A lone cysteine sits on a strand of the target, a YbaB/EbfC family nucleoid-associated protein from Glycomyces, at a site rich in arginine and glutamate. The binder was a nanobody, and its variants were each compared with the template, the best design up to that point. All structures and outcomes came from computer prediction, and none was measured in an assay.

Target sequence: MDFRGTDPEAAIERVAAWRARVDKMAADTRAMSERLEELRCTLGDPNRVVELTVDSGGMLLDLRFSERIRRIPPEEASRIVMETLGEARRRVSEETARVIGETMGEDSRAGQAIADRIRDRLVPAGPEGRR

Starting nanobody, numbered sequentially along the chain: QVQLQQSGGGLVQAGGSLRLSCAASGRTSGIYAMGWFRQAPGKEREFVGGIRWFDGTTTYADSVRGRFTISRDDAKATVYLQMNSLKPEDTAVYYCATIRGLLGPPRPEDYSIWGQGTQVTVSS

Predicted structure:
Amino acid sequence: MDFRGTDPEAAIERVAAWRARVDKMAADTRAMSERLEELRCTLGDPNRVVELTVDSGGMLLDLRFSERIRRIPPEEASRIVMETLGEARRRVSEETARVIGETMGEDSRAGQAIADRIRDRLVPAGPEGRR
Amino acid sequence: QVQLQQSGGGLVQAGGSLRLSCAASGRTSGIYAMGWFRQAPGKEREFVGGIRWFDGTTTYADSVRGRFTISRDDAKATVYLQMNSLKPEDTAVYYCATIRGLLGPPRPEDYSIWGQGTQVTVSS
């Protein structure tokens, strides 16, 4: 083991400090992942036509219709579903960022990179991000 | 924003009935469920029953099951608590509350918007 400088005890302390930082990041990442795996957003549209559930990746886990769907043209029903899904994904993106900040720290570069990547996937940019 | 306005309540003799109302106003698109809670003097607030906003599915605490009924008026965005066979033990301030847009598993702390409360007093 070759550390810079001639003081072995200072070198040992530098290695120990580095290991502590690595261990903390690993623990924070595990805490983040566990919370994100449990994250669900359930949301309905204003007129109670649909209700849907998405996970932290924006995957549609459940979709329910009310009897009101029977009086809605198919094109309008599709629009309502897509708008509700977009809003659910936006809420998940916001909550994901909050979870990452709470688990990895608000000034974590690794945490910020993860949050940005997730946001781009769920809400790529402004209104266009609601695909 | 959602606001909850309660009405009903009052004094009733044991064995009597009362109906409480909770009217939601503003944007209701994020409501997952509405719940009823009660708090007697010197006691912790306890869950009474709830109703899923989307499909009307109800749940009740054991202490009120069979005596209390929750219903919903779709047209008015209003939830009702019908309380029958009232007992002195039901004396409390009753609150309605809502869960807006469920994030994560449902928990008691998910109720985020509360009505003002109404007193129900059941005399023996």

In the starting model, the nanobody's CDR3 loop ran along the target's R40, C41 and T42, pairing backbone with backbone. CDR2 faced the stretches around target R48, E51 and R64, while CDR1 reached target P46 and T42.

The first variant combined Y32→E, L102→W and P105→M, and was computed to be strongly unfavorable. In the template, Y32 rested against target T42, the backbone of L102 hydrogen-bonded to that same threonine, and P105 grazed target E38. The variant could not be placed reliably. Disturbing both partners of T42 may have been too much, but the swaps could not be judged separately.

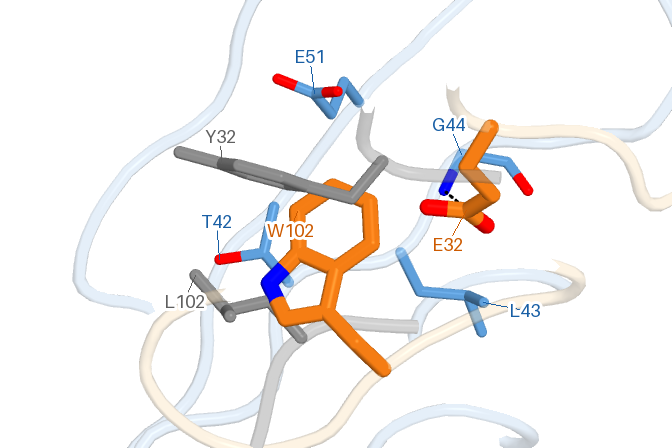
Y32→E and L102→W near target T42, L43, G44 and E51, with old side chains gray, new ones orange and target residues blue. Here and below, any dashes link polar atoms that lie close in one sampled model; the text counts only contacts that most of the models share.

G30→S, Y32→N and F54→K together underperformed badly in silico, leaving no trustworthy pose. G30 had only brushed target L43 and R91, but F54 in CDR2 had nestled among target R48 to E51 and R64 to S66. Lysine would put a positive charge between the target's arginines, while asparagine would remove the ring lying on target T42.

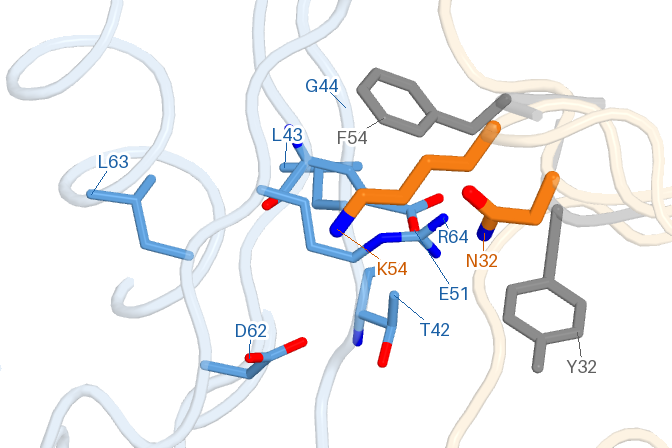
F54→K and Y32→N, overlaid on the template's pose, near target T42, E51 and R64.

The set S29→N, F54→E and G104→Q was also computed to be highly unfavorable. S29 had touched target P46, G104 had made a backbone hydrogen bond with target R40, and no dependable complex remained. Glutamate at 54 might seem suited to the nearby arginines, but it would also face target E51 and offer no flat, nonpolar surface.

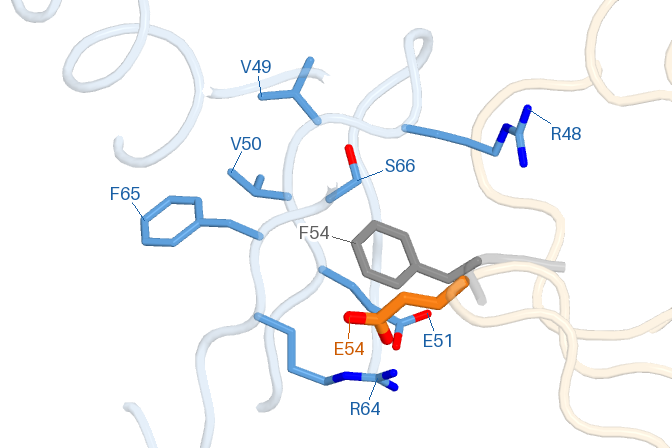
F54→E, overlaid on the template's pose, among target R48, E51, R64 and S66.

Confined to CDR1, S29→H with Y32→L underperformed by a wide margin in silico. These positions had met target P46 and T42, and the variant's placement was uncertain. Every replacement of Y32, whether charged, polar or aliphatic, had now accompanied a steep loss, suggesting that its ring mattered, although it was never swapped alone.

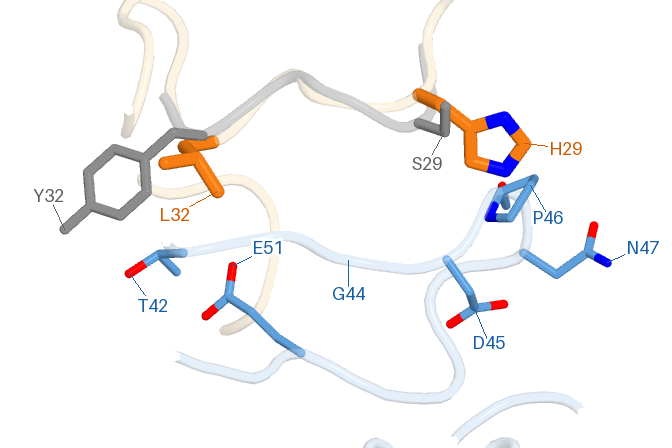
S29→H and Y32→L, overlaid on the template's pose, near target T42 and P46.

The pair T28→Q and L102→F outperformed the template in silico. Q28 only skimmed target P46, where threonine had made no steady contact. L102 had contributed a backbone bond to target T42, whereas F102 settled among target L39, C41, R91, V92 and E95. Those nonpolar residues and the long stems of the charged ones suit an aromatic ring, making F102 the likelier contributor.

The pose also shifted. The backbones of binder G30 and I31 gained hydrogen bonds to target R91 and G44, respectively, and I31 took over from S29 against target P46. Binder D55 lost its salt bridge to target R64, and F54 drew away from target V49. This variant became the template.

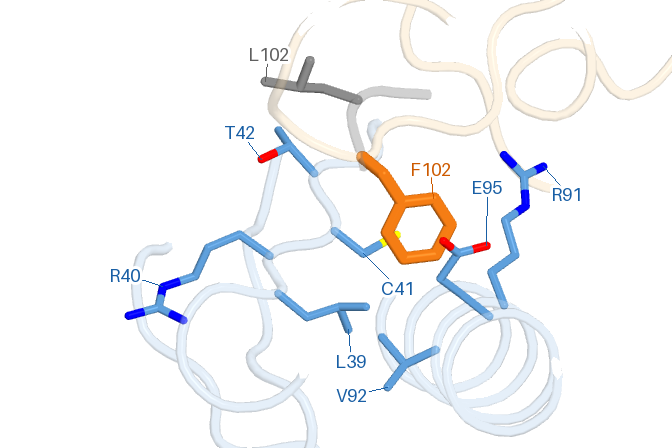
L102→F among target L39, C41, R91, V92 and E95.

Q28→R, F54→K and R100→D proved strongly unfavorable in the computation, with no reliable pose. Q28 had been peripheral, but R100 had formed a salt bridge with target E95 and a backbone hydrogen bond to target R91. Aspartate could repel E95, though the renewed loss of the F54 ring might have sufficed.

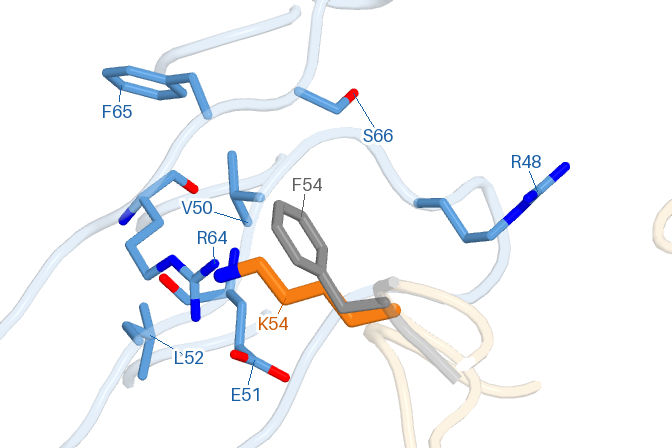
F54→K, overlaid on the template's pose, near target R48, V50, E51 and R64.

A variant carrying R52→Q and G101→R underperformed severely in silico and found no settled position. R52 had paired with target E51, despite the like charge of target R64 nearby, and glutamine cannot keep that salt bridge. G101 had hydrogen-bonded backbone to backbone with target T42, a close approach that may leave little room for arginine.

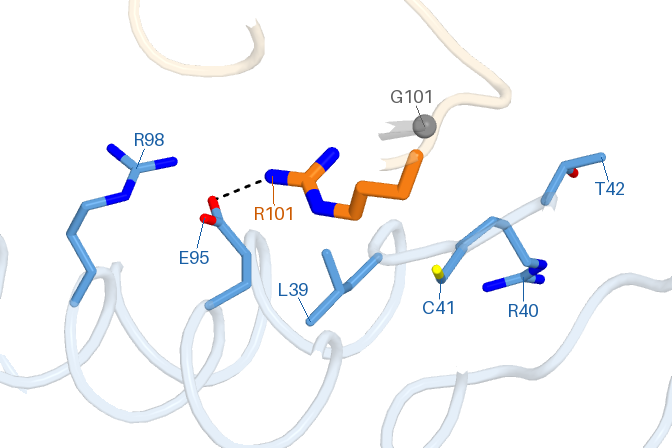
G101→R near target R40, C41, T42 and E95.

S29→T, I31→F and I99→V were computed to be about neutral, so the template stayed. F31 kept isoleucine's backbone bond to target G44 and its contact with target P46, while positions 29 and 99 remained at the fringe. Binder Q28 moved onto P46 and binder D74 gained a hydrogen bond to target R48, but binder L103 lost its backbone bond to target R40. Position 31 apparently had room for a larger hydrophobic group.

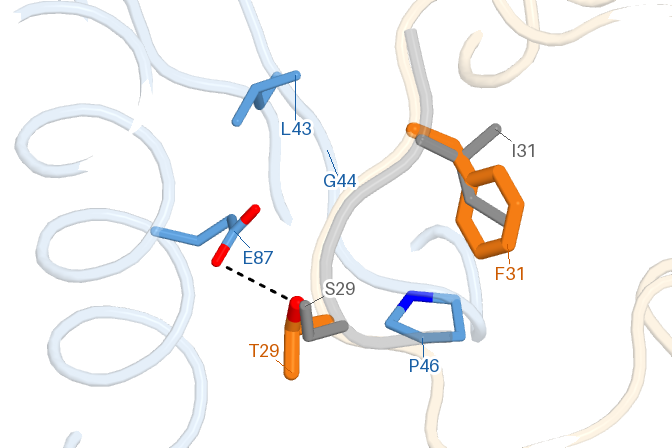
I31→F and S29→T near target G44, P46 and E87.

With S29→Y and G30→Q, the nanobody underperformed heavily in silico, and its pose became doubtful. S29 had lain lightly against target P46 and E87, and the G30 backbone had bonded to target R91. Two bulky side chains may have crowded this turn or disfavored a shape that glycine allowed.

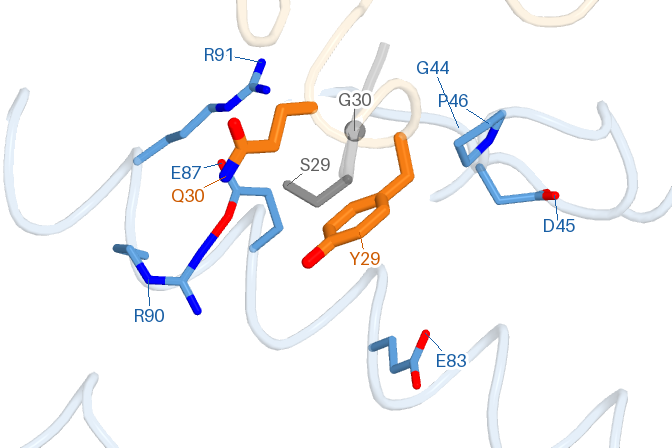
G30→Q and S29→Y, overlaid on the template's pose, near target P46, E87 and R91.

F54→W with R100→V was computed to be very unfavorable. Tryptophan preserved aromatic character but would need more space between target R48, V50 and R64, and valine could not reproduce arginine's salt bridge to target E95. Without a credible complex, the two effects could not be separated.

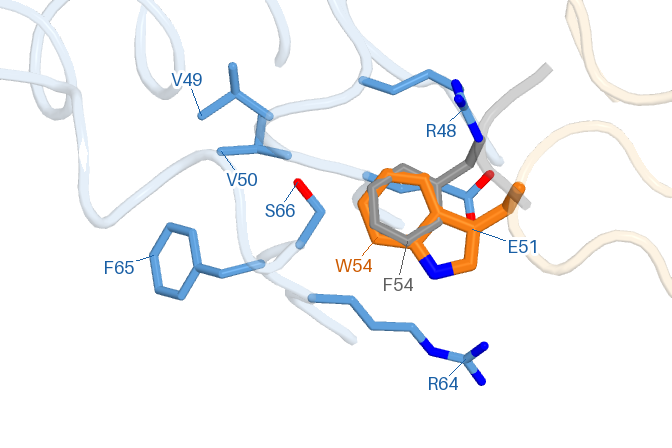
F54→W among target R48, V50, E51 and R64.

The combination G30→W, F54→L and G101→L underperformed sharply in silico, again without a dependable pose. It enlarged both glycines, whose backbones had bonded to target R91 and T42. Leucine kept position 54 hydrophobic but lacked the flat face that had lain against target R48 and R64. Any of these could have been responsible.

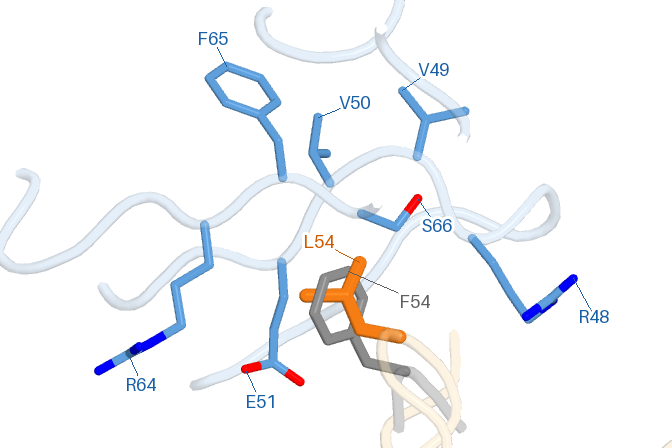
F54→L among target R48, V50, R64 and S66.

F54→Y alongside G101→H came out strongly unfavorable in the computation. Tyrosine added only a hydroxyl to the ring beside target V50 and E51, while histidine brought a whole ring to the backbone pairing at target T42. The latter was the more drastic change, but the unresolved pose left both under suspicion.

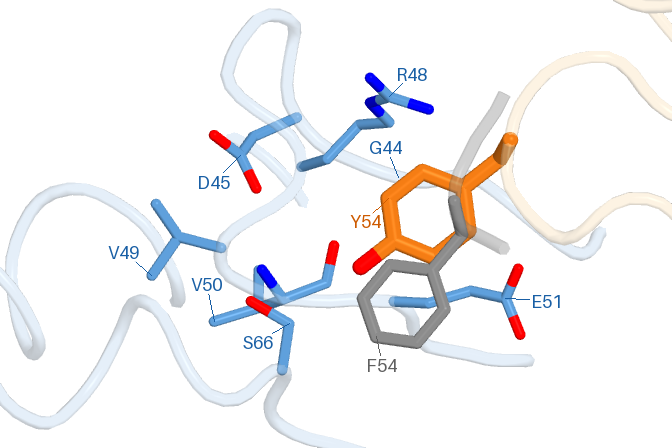
F54→Y near target R48, V50, E51 and S66.

I31→L and G101→W jointly underperformed by a large margin in silico, and the variant could not be docked with confidence. Position 31, bonded through its backbone to target G44, had already accepted phenylalanine, so leucine seemed a mild change. Tryptophan in place of the glycine hugging target T42 was the more plausible cause.

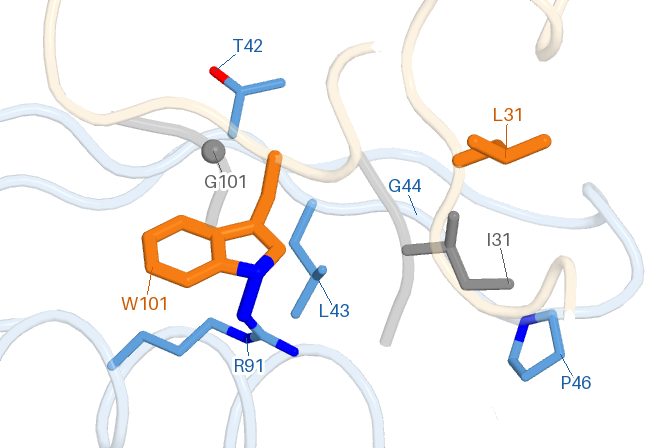
G101→W and I31→L near target T42, G44, P46 and R91.

Pairing R52→G with L103→F was computed to be deeply unfavorable, with no convincing pose. L103 had leaned on target R40 and bonded to its backbone, an arrangement a rigid ring might disturb. Glycine at 52 removed the salt bridge to target E51, as glutamine had in an earlier large loss, pointing tentatively to a need for that pair.

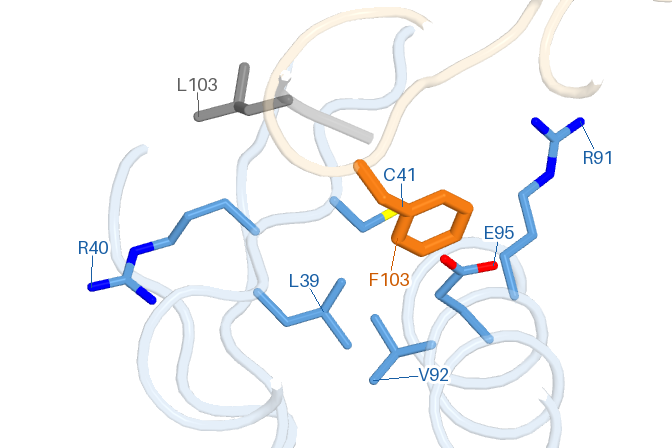
L103→F near target L39, R40 and C41.

S29→D with G101→S underperformed in silico, though less drastically. S101 merely grazed target C41, T42, L43 and R91, without glycine's backbone bond to T42, and D29 made only faint contact with target P46 and R91. Binder G30 lost its bond to R91, and binder I31 and W53 lost their contact and hydrogen bond, respectively, with P46. Even a small side chain at 101 may have pried the surfaces apart, although D29 could have contributed.

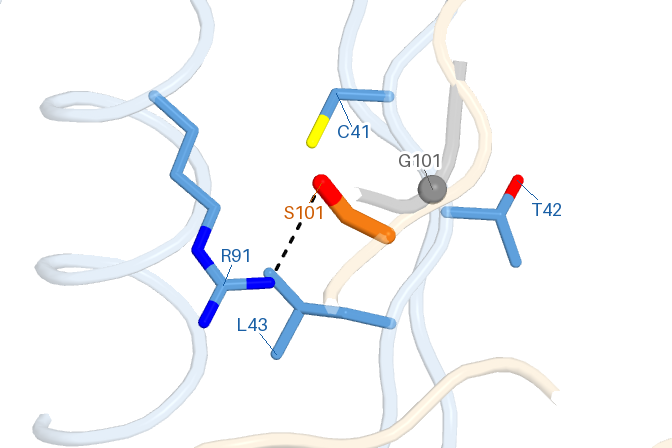
G101→S against target C41, T42, L43 and R91.

I31→L, R100→N and E109→F were computed to be favorable, and were carried into the template. L31 kept the backbone bond to target G44 but left target P46, which binder Q28 now contacted. N100 and F109 made no steady contacts, giving up R100's links to target R91 and E95 and E109's links to target R98, salt bridges included. Like-charge pairings of R100 with target R98 and E109 with target E102 also vanished. That relief may have helped, but the contacts did not clearly explain the gain.

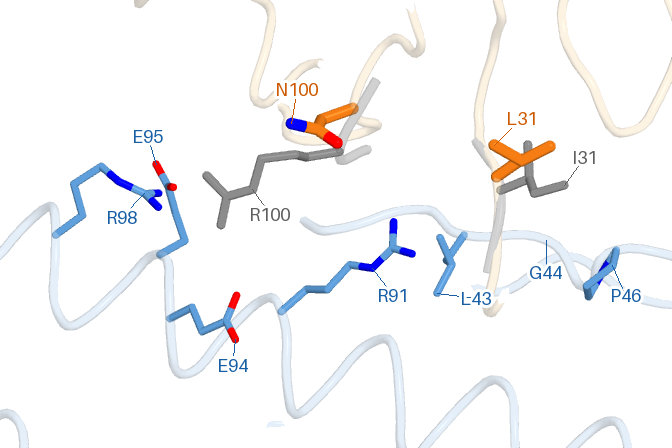
R100→N and I31→L near target G44, P46, R91, E95 and R98.

F54→N with F102→D underperformed drastically in silico, leaving the pose undetermined. Both rings gave way to short polar groups. Asparagine would cover little of the surface around target V50 and F65, and aspartate would place a charge beside target L39 and V92, close to target E95.

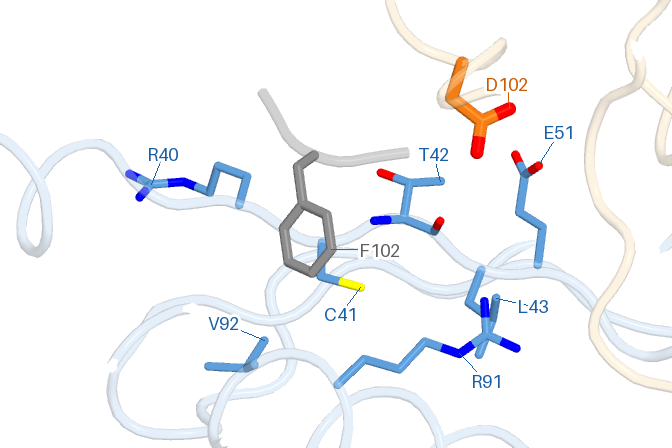
F102→D, overlaid on the template's pose, near target C41, R91 and V92.

S29→K and F109→Q outperformed the template in silico and were both kept. Serine had hydrogen-bonded to target E87, and lysine stayed against that residue without the bond. Their opposite charges may have helped, though no salt bridge appeared. Q109 rested on target R98, which phenylalanine had not steadily reached, and a neutral polar group plausibly suited that charged helix better.

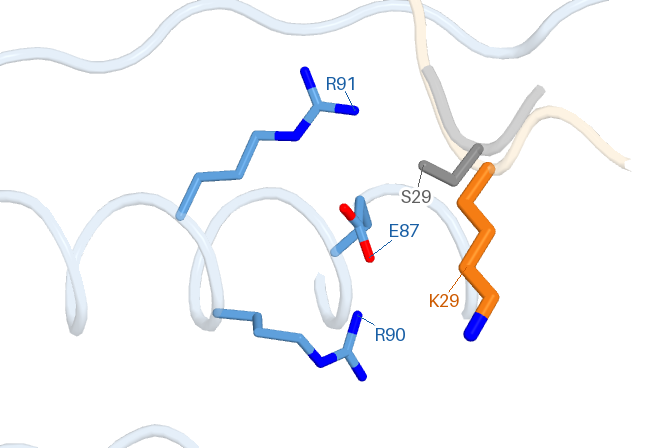
S29→K near target E87, R90 and R91.

This last variant was the best overall and far outperformed the starting nanobody in silico, with a confidently predicted interface in which N100 now hydrogen-bonded to target R91. It carried T28→Q, S29→K, I31→L, R100→N, L102→F and E109→Q.

Final nanobody: QVQLQQSGGGLVQAGGSLRLSCAASGRQKGLYAMGWFRQAPGKEREFVGGIRWFDGTTTYADSVRGRFTISRDDAKATVYLQMNSLKPEDTAVYYCATINGFLGPPRPQDYSIWGQGTQVTVSS

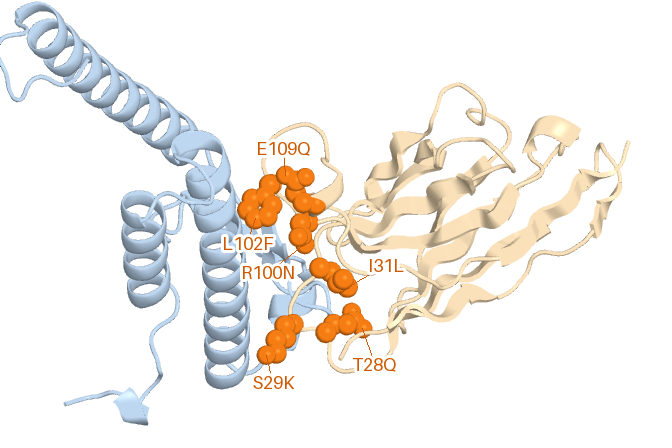
The final complex, with the target pale blue, the nanobody pale orange and side chains that differ from the start as orange spheres.

The predictions favored a binder with two phenylalanines: F54 among target R48, V50, E51 and R64 to S66, and F102 among target L39, C41, R91, V92 and E95. Between them, the backbones of binder L103, G101 and L31 paired with target R40, T42 and G44. Glycine was preferred at binder positions 101 and 30, tyrosine at 32 against target T42, and arginine at 52 opposite target E51. Position 31 accepted several hydrophobic side chains. Toward the target's helix, the models favored lysine at 29 and neutral amides at 100 and 109 over the original residues and their salt bridges.

The changes to avoid, by the same predictions, were replacing F54, Y32 or R52, putting a charge at 102, and adding side chains to the two glycines. Because swaps always came in groups, these preferences remained inferences about individual positions.